An exposed isoleucine lies in the middle of the site studied here, on a target annotated as lactate permease (the sequence may be a single domain of it). Leucines and a tyrosine join it in a nonpolar patch of strands, bordered by acidic side chains. The binder is a helical miniprotein of 85 residues. All structures and effects described here come from structure prediction, and no binding has been measured.

Target sequence: MKLIKLSEQLLKQMVVEYKKNDRELFDLDFFKQLHPNETENSLSKALYLLEEEGFVSILPADNVAYITALNPRGIANVEENTLLKKGYTLIKEIKSLIQ

Starting binder: SFVDEIDPESMSADELKDNIKGYLALKAGVRKKANAYQALYAKLVKEGGSPKAIRDAKAKVKTLQAEISVYERAIEKLARRWFSL

Backbone model:
């Protein structure tokens, strides 16, 4: 899976879990369970991309992202993207109805 | 529960990280065991194992998952402090 796409999936998965269970801290086990075919290295690289954007904060150990903390900026990013997708879908549905 | 006796505010950042690594290792060991019993449970259900064997496998999985949750609470307590530094 391409790194940028993986990073987007990890952020969404954390926000989903946050909304369901009020969880803000995620260890690597959480991501491994969701992505059994991804290596620790690929997961860590994807999480470091999210940290560069300020979406998460990382406790690193042994060159891997051991603990990831979801930041408010990361939650807002996912919510904004969800709203944009819903707006596009609505526009598409309106256009099909006019036809 | 030993989680209540953890005092993260008395620990340095290095001590917090070392303890987090320790609990992560313990969690990983229990997770491996839980996965093995989950697979046994699935096999027994598929192959028509005895009702007692199925109940025992399921109960073991629940016990191991509860232990995982204890380690997760310990890790959360320590990590919240680490991120606050």
């Amino acid at each position: 899976m391409k790194l940028i796409k993986l990073s987007e999936q990890l952020l969404k998965q954390m926000v989903v879990e946050y909304k369901k269970n009020d969880r803000e801290l995620f260890d690597l086990d959480f991501f491994k369970q969701l992505h059994p075919n991804e290596t620790e290295n690929s997961l860590s690289k994807a999480l470091y991309l999210l940290e560069e954007e300020g979406f998460v904060s990382i406790l690193p150990a042994d060159n891997v992202a051991y603990i990831t903390a979801l930041n408010p900026r990361g939650i807002a990013n996912v919510e904004e993207n969800t709203l944009l997708k819903k707006g596009y879908t609505l526009i598409k549905e309106i256009k099909s109805l006019i036809q | 529960s030993f989680v209540d006796e953890i005092d993260p505010e008395s620990m340095s950042a290095d001590e917090l990280k070392d303890n987090i690594k320790g609990y992560l290792a313990l969690k990983a060991g229990v997770r491996k065991k839980a996965n093995a019993y989950q697979a046994l449970y699935a096999k027994l259900v598929k192959e028509g194992g005895s009702p007692k064997a199925i109940r025992d496998a399921k109960a073991k999985v629940k016990t191991l998952q509860a232990e995982i949750s204890v380690y997760e609470r310990a890790i959360e307590k320590l990590a919240r402090r680490w991120f606050s530094l």

Each step mutates the template, meaning the best design so far, and is compared with it. Mutations always refer to the binder.

Step 1 applies Lys21Val/Trp82Phe to the starting binder. Lys21, in helix 1, forms a salt bridge with target Asp62 and rests against Ala61 and Tyr66, while Trp82, in helix 2, covers target Leu59. The variant scores far below the template and is dropped. The model cannot place it reliably on the target. Loss of the charge pair, the smaller ring or both may be responsible.

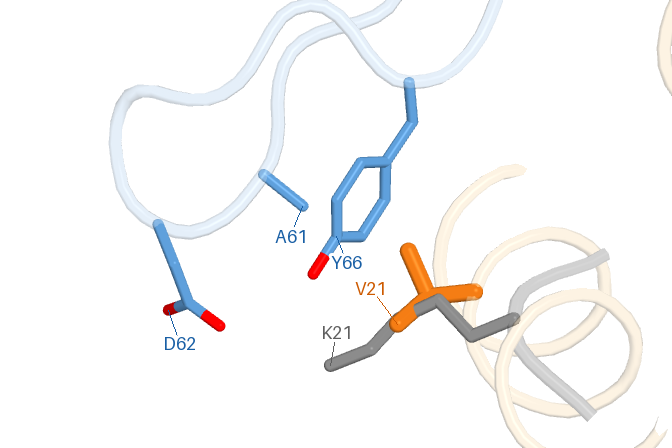
Lys21Val beside target Ala61, Asp62 and Tyr66, with the old side chain in gray, the new one in orange and target residues in blue. The close-ups each come from a single predicted structure, whose polar contacts are dashed; the discussion ignores those that don't recur across predictions.

Step 2, Glu72Asp/Glu76Asn, alters two acids in helix 2. Glu72 lies near the like charge of target Asp29, and Glu76 contacts target Leu25. The pair is predicted to improve binding greatly and becomes the template. Asn76 keeps the Leu25 contact, Asp72 now lies near target Asp27, and binder Arg80 loses its salt bridge to target Glu24. These contacts do not readily explain the gain. One plausible reading is that removing a negative charge at position 76 eases repulsion from an acidic site, although neither mutation is tested alone.

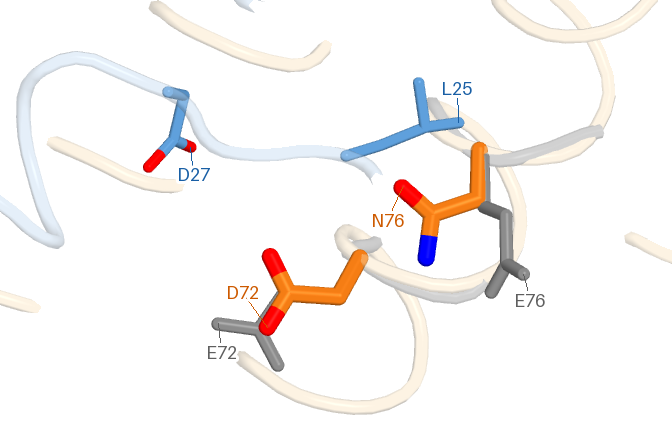
Glu72Asp and Glu76Asn with target Leu25 and Asp27.

Step 3 introduces Val61Ile/Trp82Ala, both in helix 2. Val61 has no persistent contact with the target, whereas Trp82 lies on target Leu59. This design scores far below the template, and its position on the target is uncertain. Alanine removes the whole indole ring, so lost nonpolar contact at position 82 is the likelier cause.

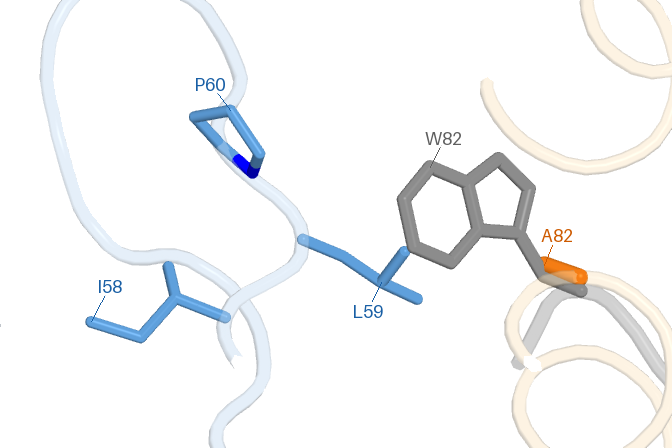
Trp82Ala with target Ile58, Leu59 and Pro60.

In step 4, Ala42Glu/Phe83Met pairs a helix 1 position outside the interface with the binder's most extensively engaged residue. Phe83, near the end of helix 2, sits among target Leu25, Ser57, Ile58, Leu59, Ile67 and Ala69. The mutations are predicted to impair binding severely, and no dependable complex emerges. Flexible methionine may fill this space less well than a flat, rigid ring, and the added negative charge could also contribute.

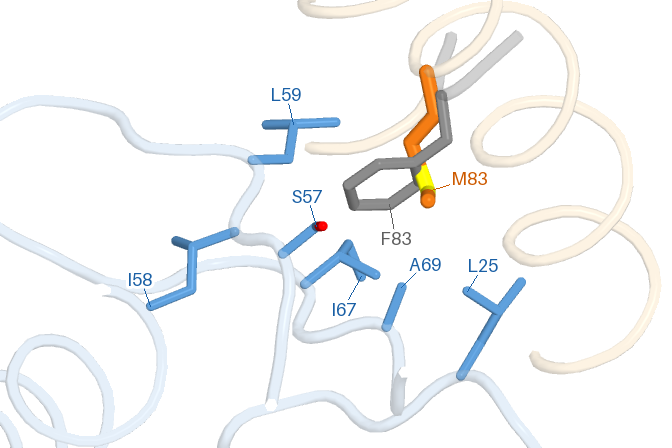
Phe83Met, overlaid on the template's pose, with target Leu25, Ser57, Ile58, Leu59, Ile67 and Ala69.

Step 5 makes Ser69Ala/Ile75Val in helix 2. Ser69 has no lasting target contact, and Ile75 only grazes target Ile67, the central isoleucine. The variant scores above the template and replaces it. Val75 now settles against Ile67, binder Leu24 loses its contact with that residue, and position 69 remains uninvolved. The shorter side chain may let the helix seat more closely, while alanine may stabilize the helix itself.

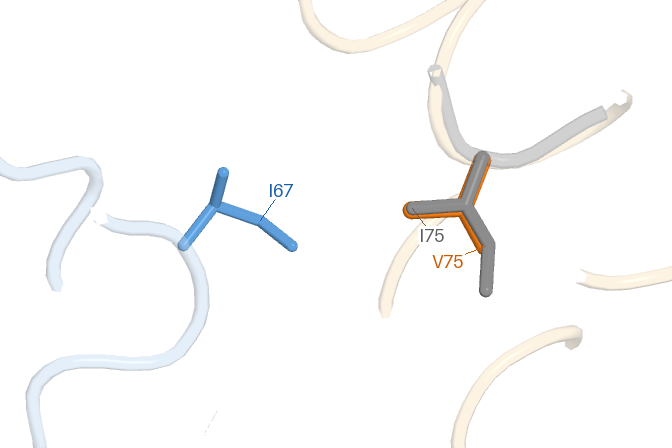
Ile75Val with target Ile67.

Step 6 tests Arg31Gln/Phe83Trp. Arg31, in helix 1, pairs with target Asp29, and Phe83 occupies the patch around target Leu25, Leu59 and Ile67. The result scores far below the template, with no reliable binding geometry. Tryptophan is aromatic but may be too bulky for the space, and neutral glutamine cannot form the salt bridge. Either change could account for the loss.

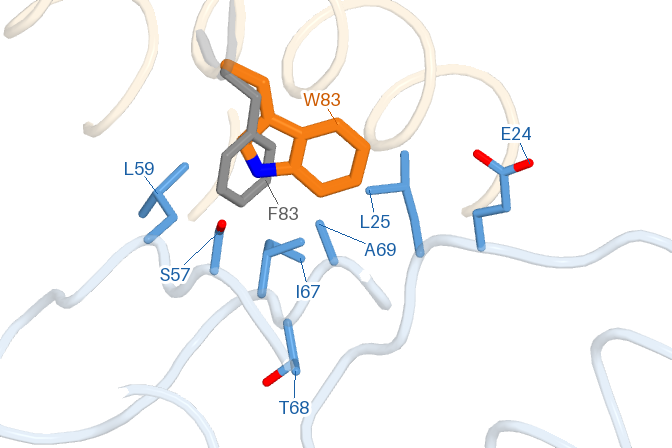
Phe83Trp, overlaid on the template's pose, with target Glu24, Leu25, Ser57, Leu59, Ile67, Thr68 and Ala69.

Step 7 combines Ala66Glu/Trp82Tyr in helix 2. Ala66 makes no regular contact with the target, and Trp82 rests on target Leu59. The combination is predicted to impair binding strongly. Tyr82 still reaches Leu59 and Glu66 stays out of the interface, so the contacts offer little explanation. Tyrosine may bury less nonpolar surface than tryptophan, or another acid may be unfavorable even at a distance.

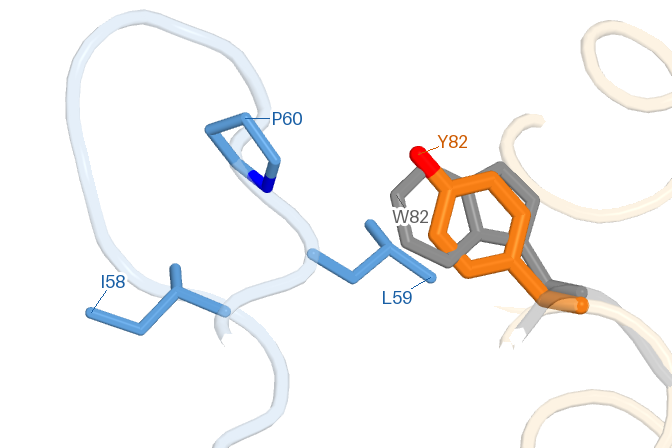
Trp82Tyr with target Ile58, Leu59 and Pro60.

Step 8 changes helix 1 with Lys17Val/Ile20Leu. Lys17 lies along target Leu59 and Ala61 and hydrogen-bonds to the backbone of Pro60, while Ile20 contacts target Ile67. The variant scores above the template, and both mutations are carried forward. Val17 only brushes Leu59 and Ala61, and Leu20 retains the Ile67 contact. Elsewhere, binder Ala79 comes to rest on Ile67 and binder Lys21 leaves Ala61. Closer seating around the central isoleucine may outweigh the lost hydrogen bond, though the share of each mutation is unknown.

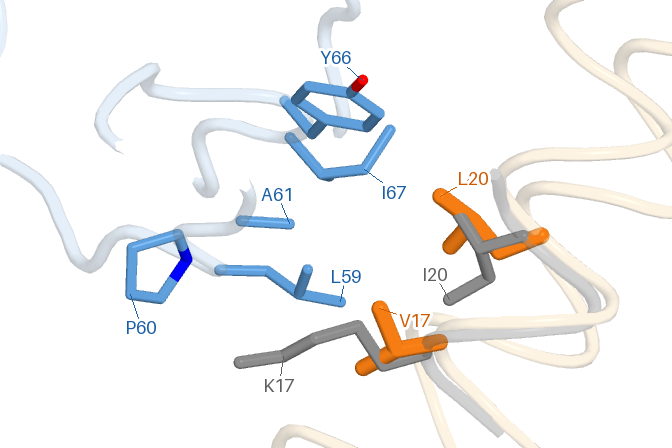
Lys17Val and Ile20Leu with target Leu59, Pro60, Ala61, Tyr66 and Ile67.

In step 9 the mutations are Lys21Ala/Phe83Ile. Lys21 bridges to target Asp62 and leans on Tyr66, and Phe83 spans the nonpolar strands. This design scores far below the template and cannot be docked with confidence. Alanine lacks both the charge and the reach of lysine, and branched isoleucine probably cannot reproduce the broad face of a phenyl ring.

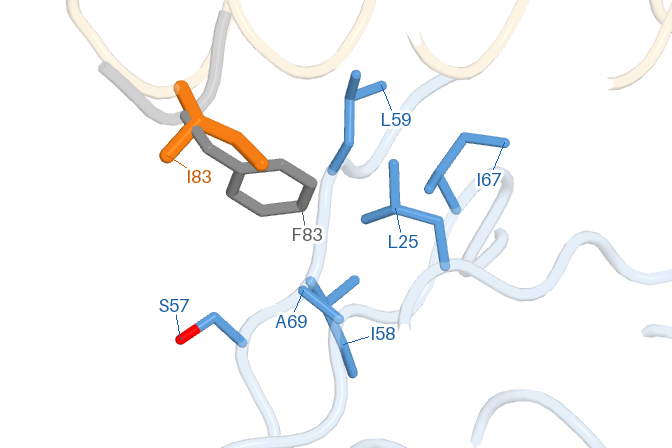
Phe83Ile, overlaid on the template's pose, with target Leu25, Ser57, Ile58, Leu59, Ile67 and Ala69.

Step 10, Lys27Ser/Arg31Gln, replaces basic residues on successive turns of helix 1. Lys27 forms salt bridges with target Asp27 and Asp29. Arg31 also pairs with Asp29 and, in this template, hydrogen-bonds to target Gln33. The change is predicted to impair binding greatly, leaving no well-defined complex. Because both mutations remove positive charge opposite the same aspartates, the result suggests that charge pairing matters along this edge.

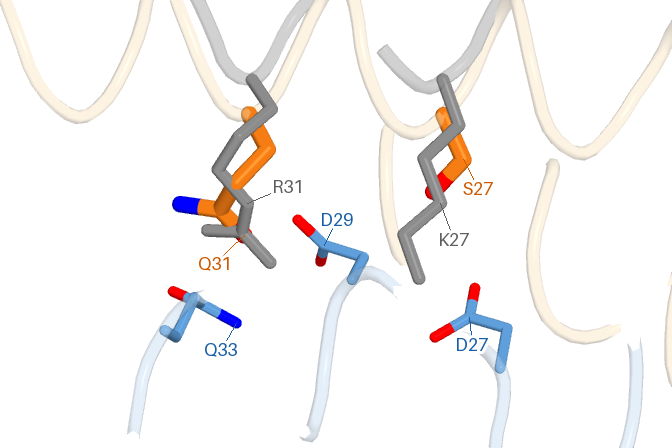
Lys27Ser and Arg31Gln, overlaid on the template's pose, with target Asp27, Asp29 and Gln33.

Step 11 alters adjacent residues of helix 2 with Ala79Leu/Arg80Lys. Ala79 touches target Ile67. Arg80 lies against target Leu25 and has by now regained its salt bridge to Glu24. The variant scores far below the template, and its placement is unreliable. Leucine may crowd a closely fitted spot, while lysine keeps the charge of arginine but has less reach and fewer ways to hydrogen-bond.

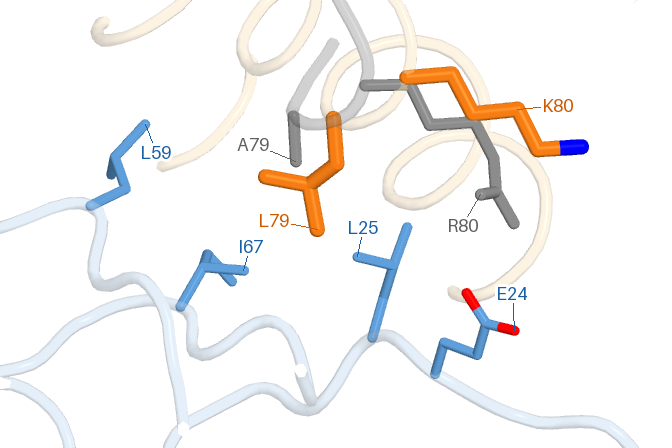
Ala79Leu and Arg80Lys with target Glu24, Leu25, Leu59 and Ile67.

Step 12 examines Leu20His/Arg80Lys. Leu20 sits on target Ile67, and Arg80 engages target Glu24 and Leu25. Together the mutations are predicted to impair binding severely. The binder adopts a different pose, in which neither His20 nor Lys80 keeps a stable target contact. Polar histidine is probably a poor partner for isoleucine, but Arg80Lys is shared with step 11 and may contribute to both results.

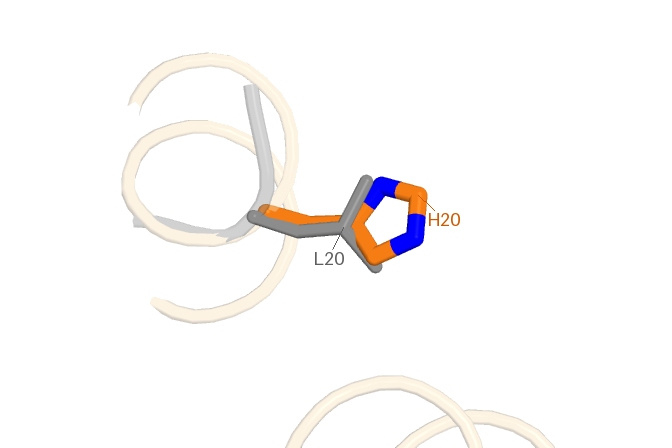
Leu20His with the template binder overlaid on the variant's pose and no target residues drawn.

Step 13 makes Lys27Arg/Trp82Met. Lys27 pairs with target Asp27 and Asp29, and Trp82 now covers target Pro60 as well as Leu59. The design scores far below the template and yields no trustworthy pose. Since arginine preserves the charge, and earlier replacements of Trp82 also accompany large losses, the missing indole is the stronger suspect. A poor fit of arginine is not excluded.

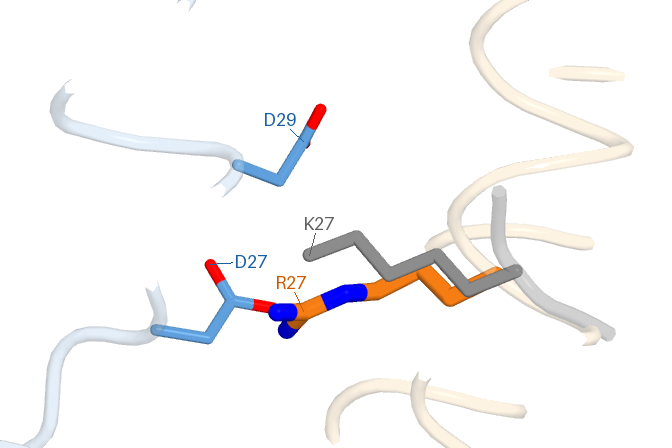
Lys27Arg, overlaid on the template's pose, with target Asp27 and Asp29.

Step 14 introduces Lys21Glu/Phe83Val. Lys21 contacts target Asp62 and Tyr66, and Phe83 lies among target Leu25, Leu59, Ile67 and their neighbors. The pair is predicted to impair binding strongly, and the model finds no convincing arrangement of the chains. Glutamate would turn attraction to Asp62 into repulsion, and valine would probably leave much of the nonpolar patch uncovered.

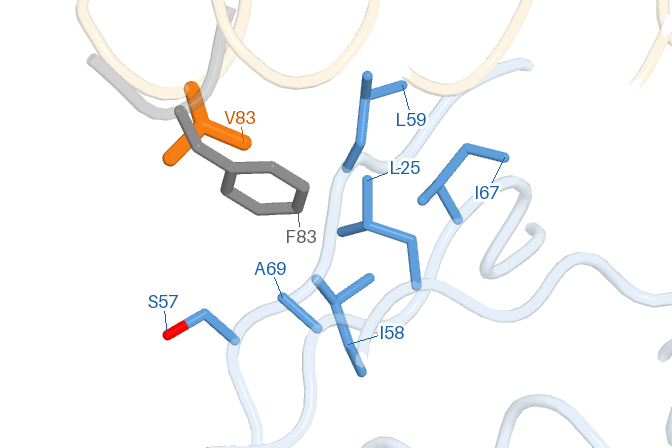
Phe83Val, overlaid on the template's pose, with target Leu25, Ser57, Ile58, Leu59, Ile67 and Ala69.

In step 15, Lys21Met/Lys27Tyr exchanges the lysine facing target Asp62 and the one facing target Asp27 and Asp29. The variant scores far below the template, again without a dependable pose. Both new side chains are large but neutral, which suggests that bulk does not substitute for positive charge at one or both positions.

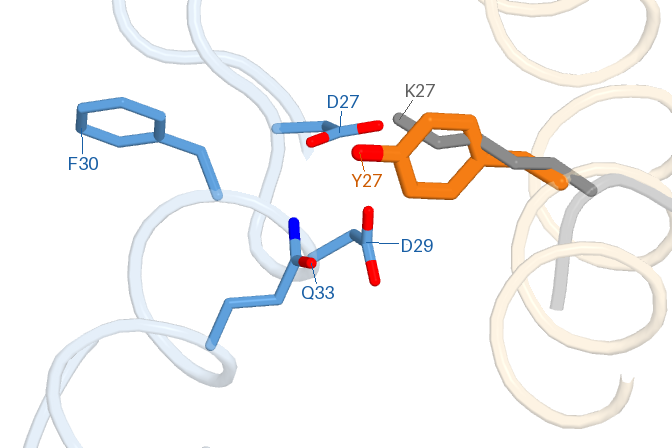
Lys27Tyr, overlaid on the template's pose, with target Asp27, Asp29, Phe30 and Gln33.

Step 16 tests Leu20Met/Trp82Tyr. Leu20 contacts target Ile67, and Trp82 contacts target Leu59 and Pro60. These mutations are predicted to impair binding greatly. Met20 shifts to Leu59, and Tyr82 keeps Leu59 but not Pro60. Binder Val75 and Ala79 both leave Ile67, with Ala79 moving onto target Leu25. The loss probably reflects this loosening around the central isoleucine, which either mutation could cause.

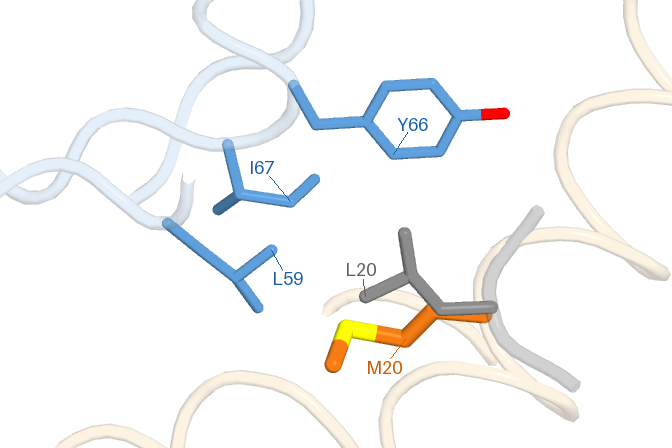
Leu20Met with target Leu59, Tyr66 and Ile67.

Step 17 applies Leu20Ile/Lys62Asn. Leu20 rests on target Ile67, while binder Lys62, in helix 2, has no persistent target contact. The variant scores about level with the template, which is retained. Ile20 keeps the Ile67 contact and Asn62 remains outside the interface. Position 20 therefore appears to accept either isomer, hinting that Lys17Val may matter more than Ile20Leu in step 8.

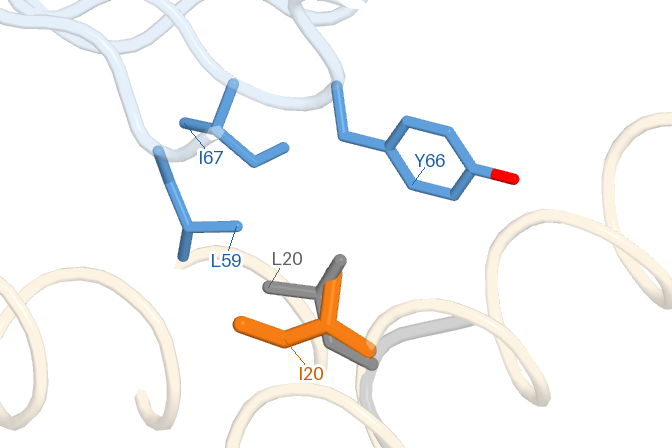
Leu20Ile with target Leu59, Tyr66 and Ile67.

The best design overall is the template established in step 8, which carries Lys17Val/Ile20Leu/Ser69Ala/Glu72Asp/Ile75Val/Glu76Asn. It scores far above the starting binder, and its interface is predicted with confidence.

Final binder: SFVDEIDPESMSADELVDNLKGYLALKAGVRKKANAYQALYAKLVKEGGSPKAIRDAKAKVKTLQAEIAVYDRAVNKLARRWFSL

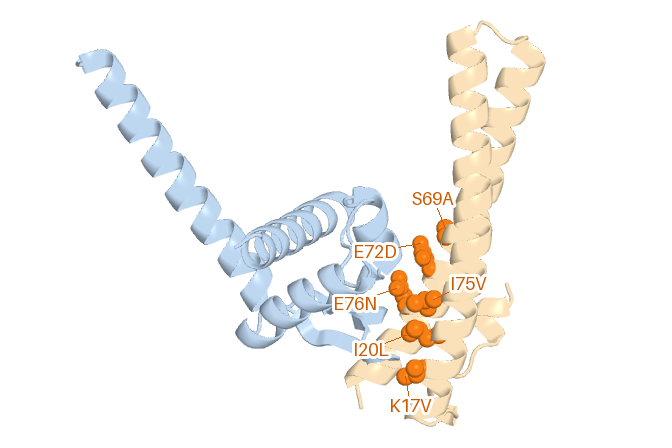
The final complex, with the target in pale blue, the binder in pale orange and side chains that differ from the start as orange spheres.

For this target, the predictions favor a closely fitted nonpolar center flanked by positive charge. Target Ile67 is best met by leucine or isoleucine at binder position 20, together with the compact Val75 and Ala79. The binder's Phe83 spans the strands, its Trp82 covers target Leu59 and Pro60, and its Leu24 lies against target Asp27 and Tyr66. Around this center, the favored designs keep Lys21 opposite target Asp62, Lys27 opposite target Asp27 and Asp29, Arg31 opposite target Asp29 and Gln33, and Arg80 opposite target Glu24. Asp72 with neutral Asn76 is preferred to glutamates at both positions.

The predictions disfavor replacing either aromatic residue, even with another ring, and removing or reversing the positive charges that face the target's acids. Variants with histidine or methionine at position 20, leucine at 79, lysine at 80 or arginine at 27 also score far lower. Because every step changes two residues, these preferences are inferences, and they are best supported at Lys21, Lys27, Trp82 and Phe83, where several different replacements all accompany large predicted losses.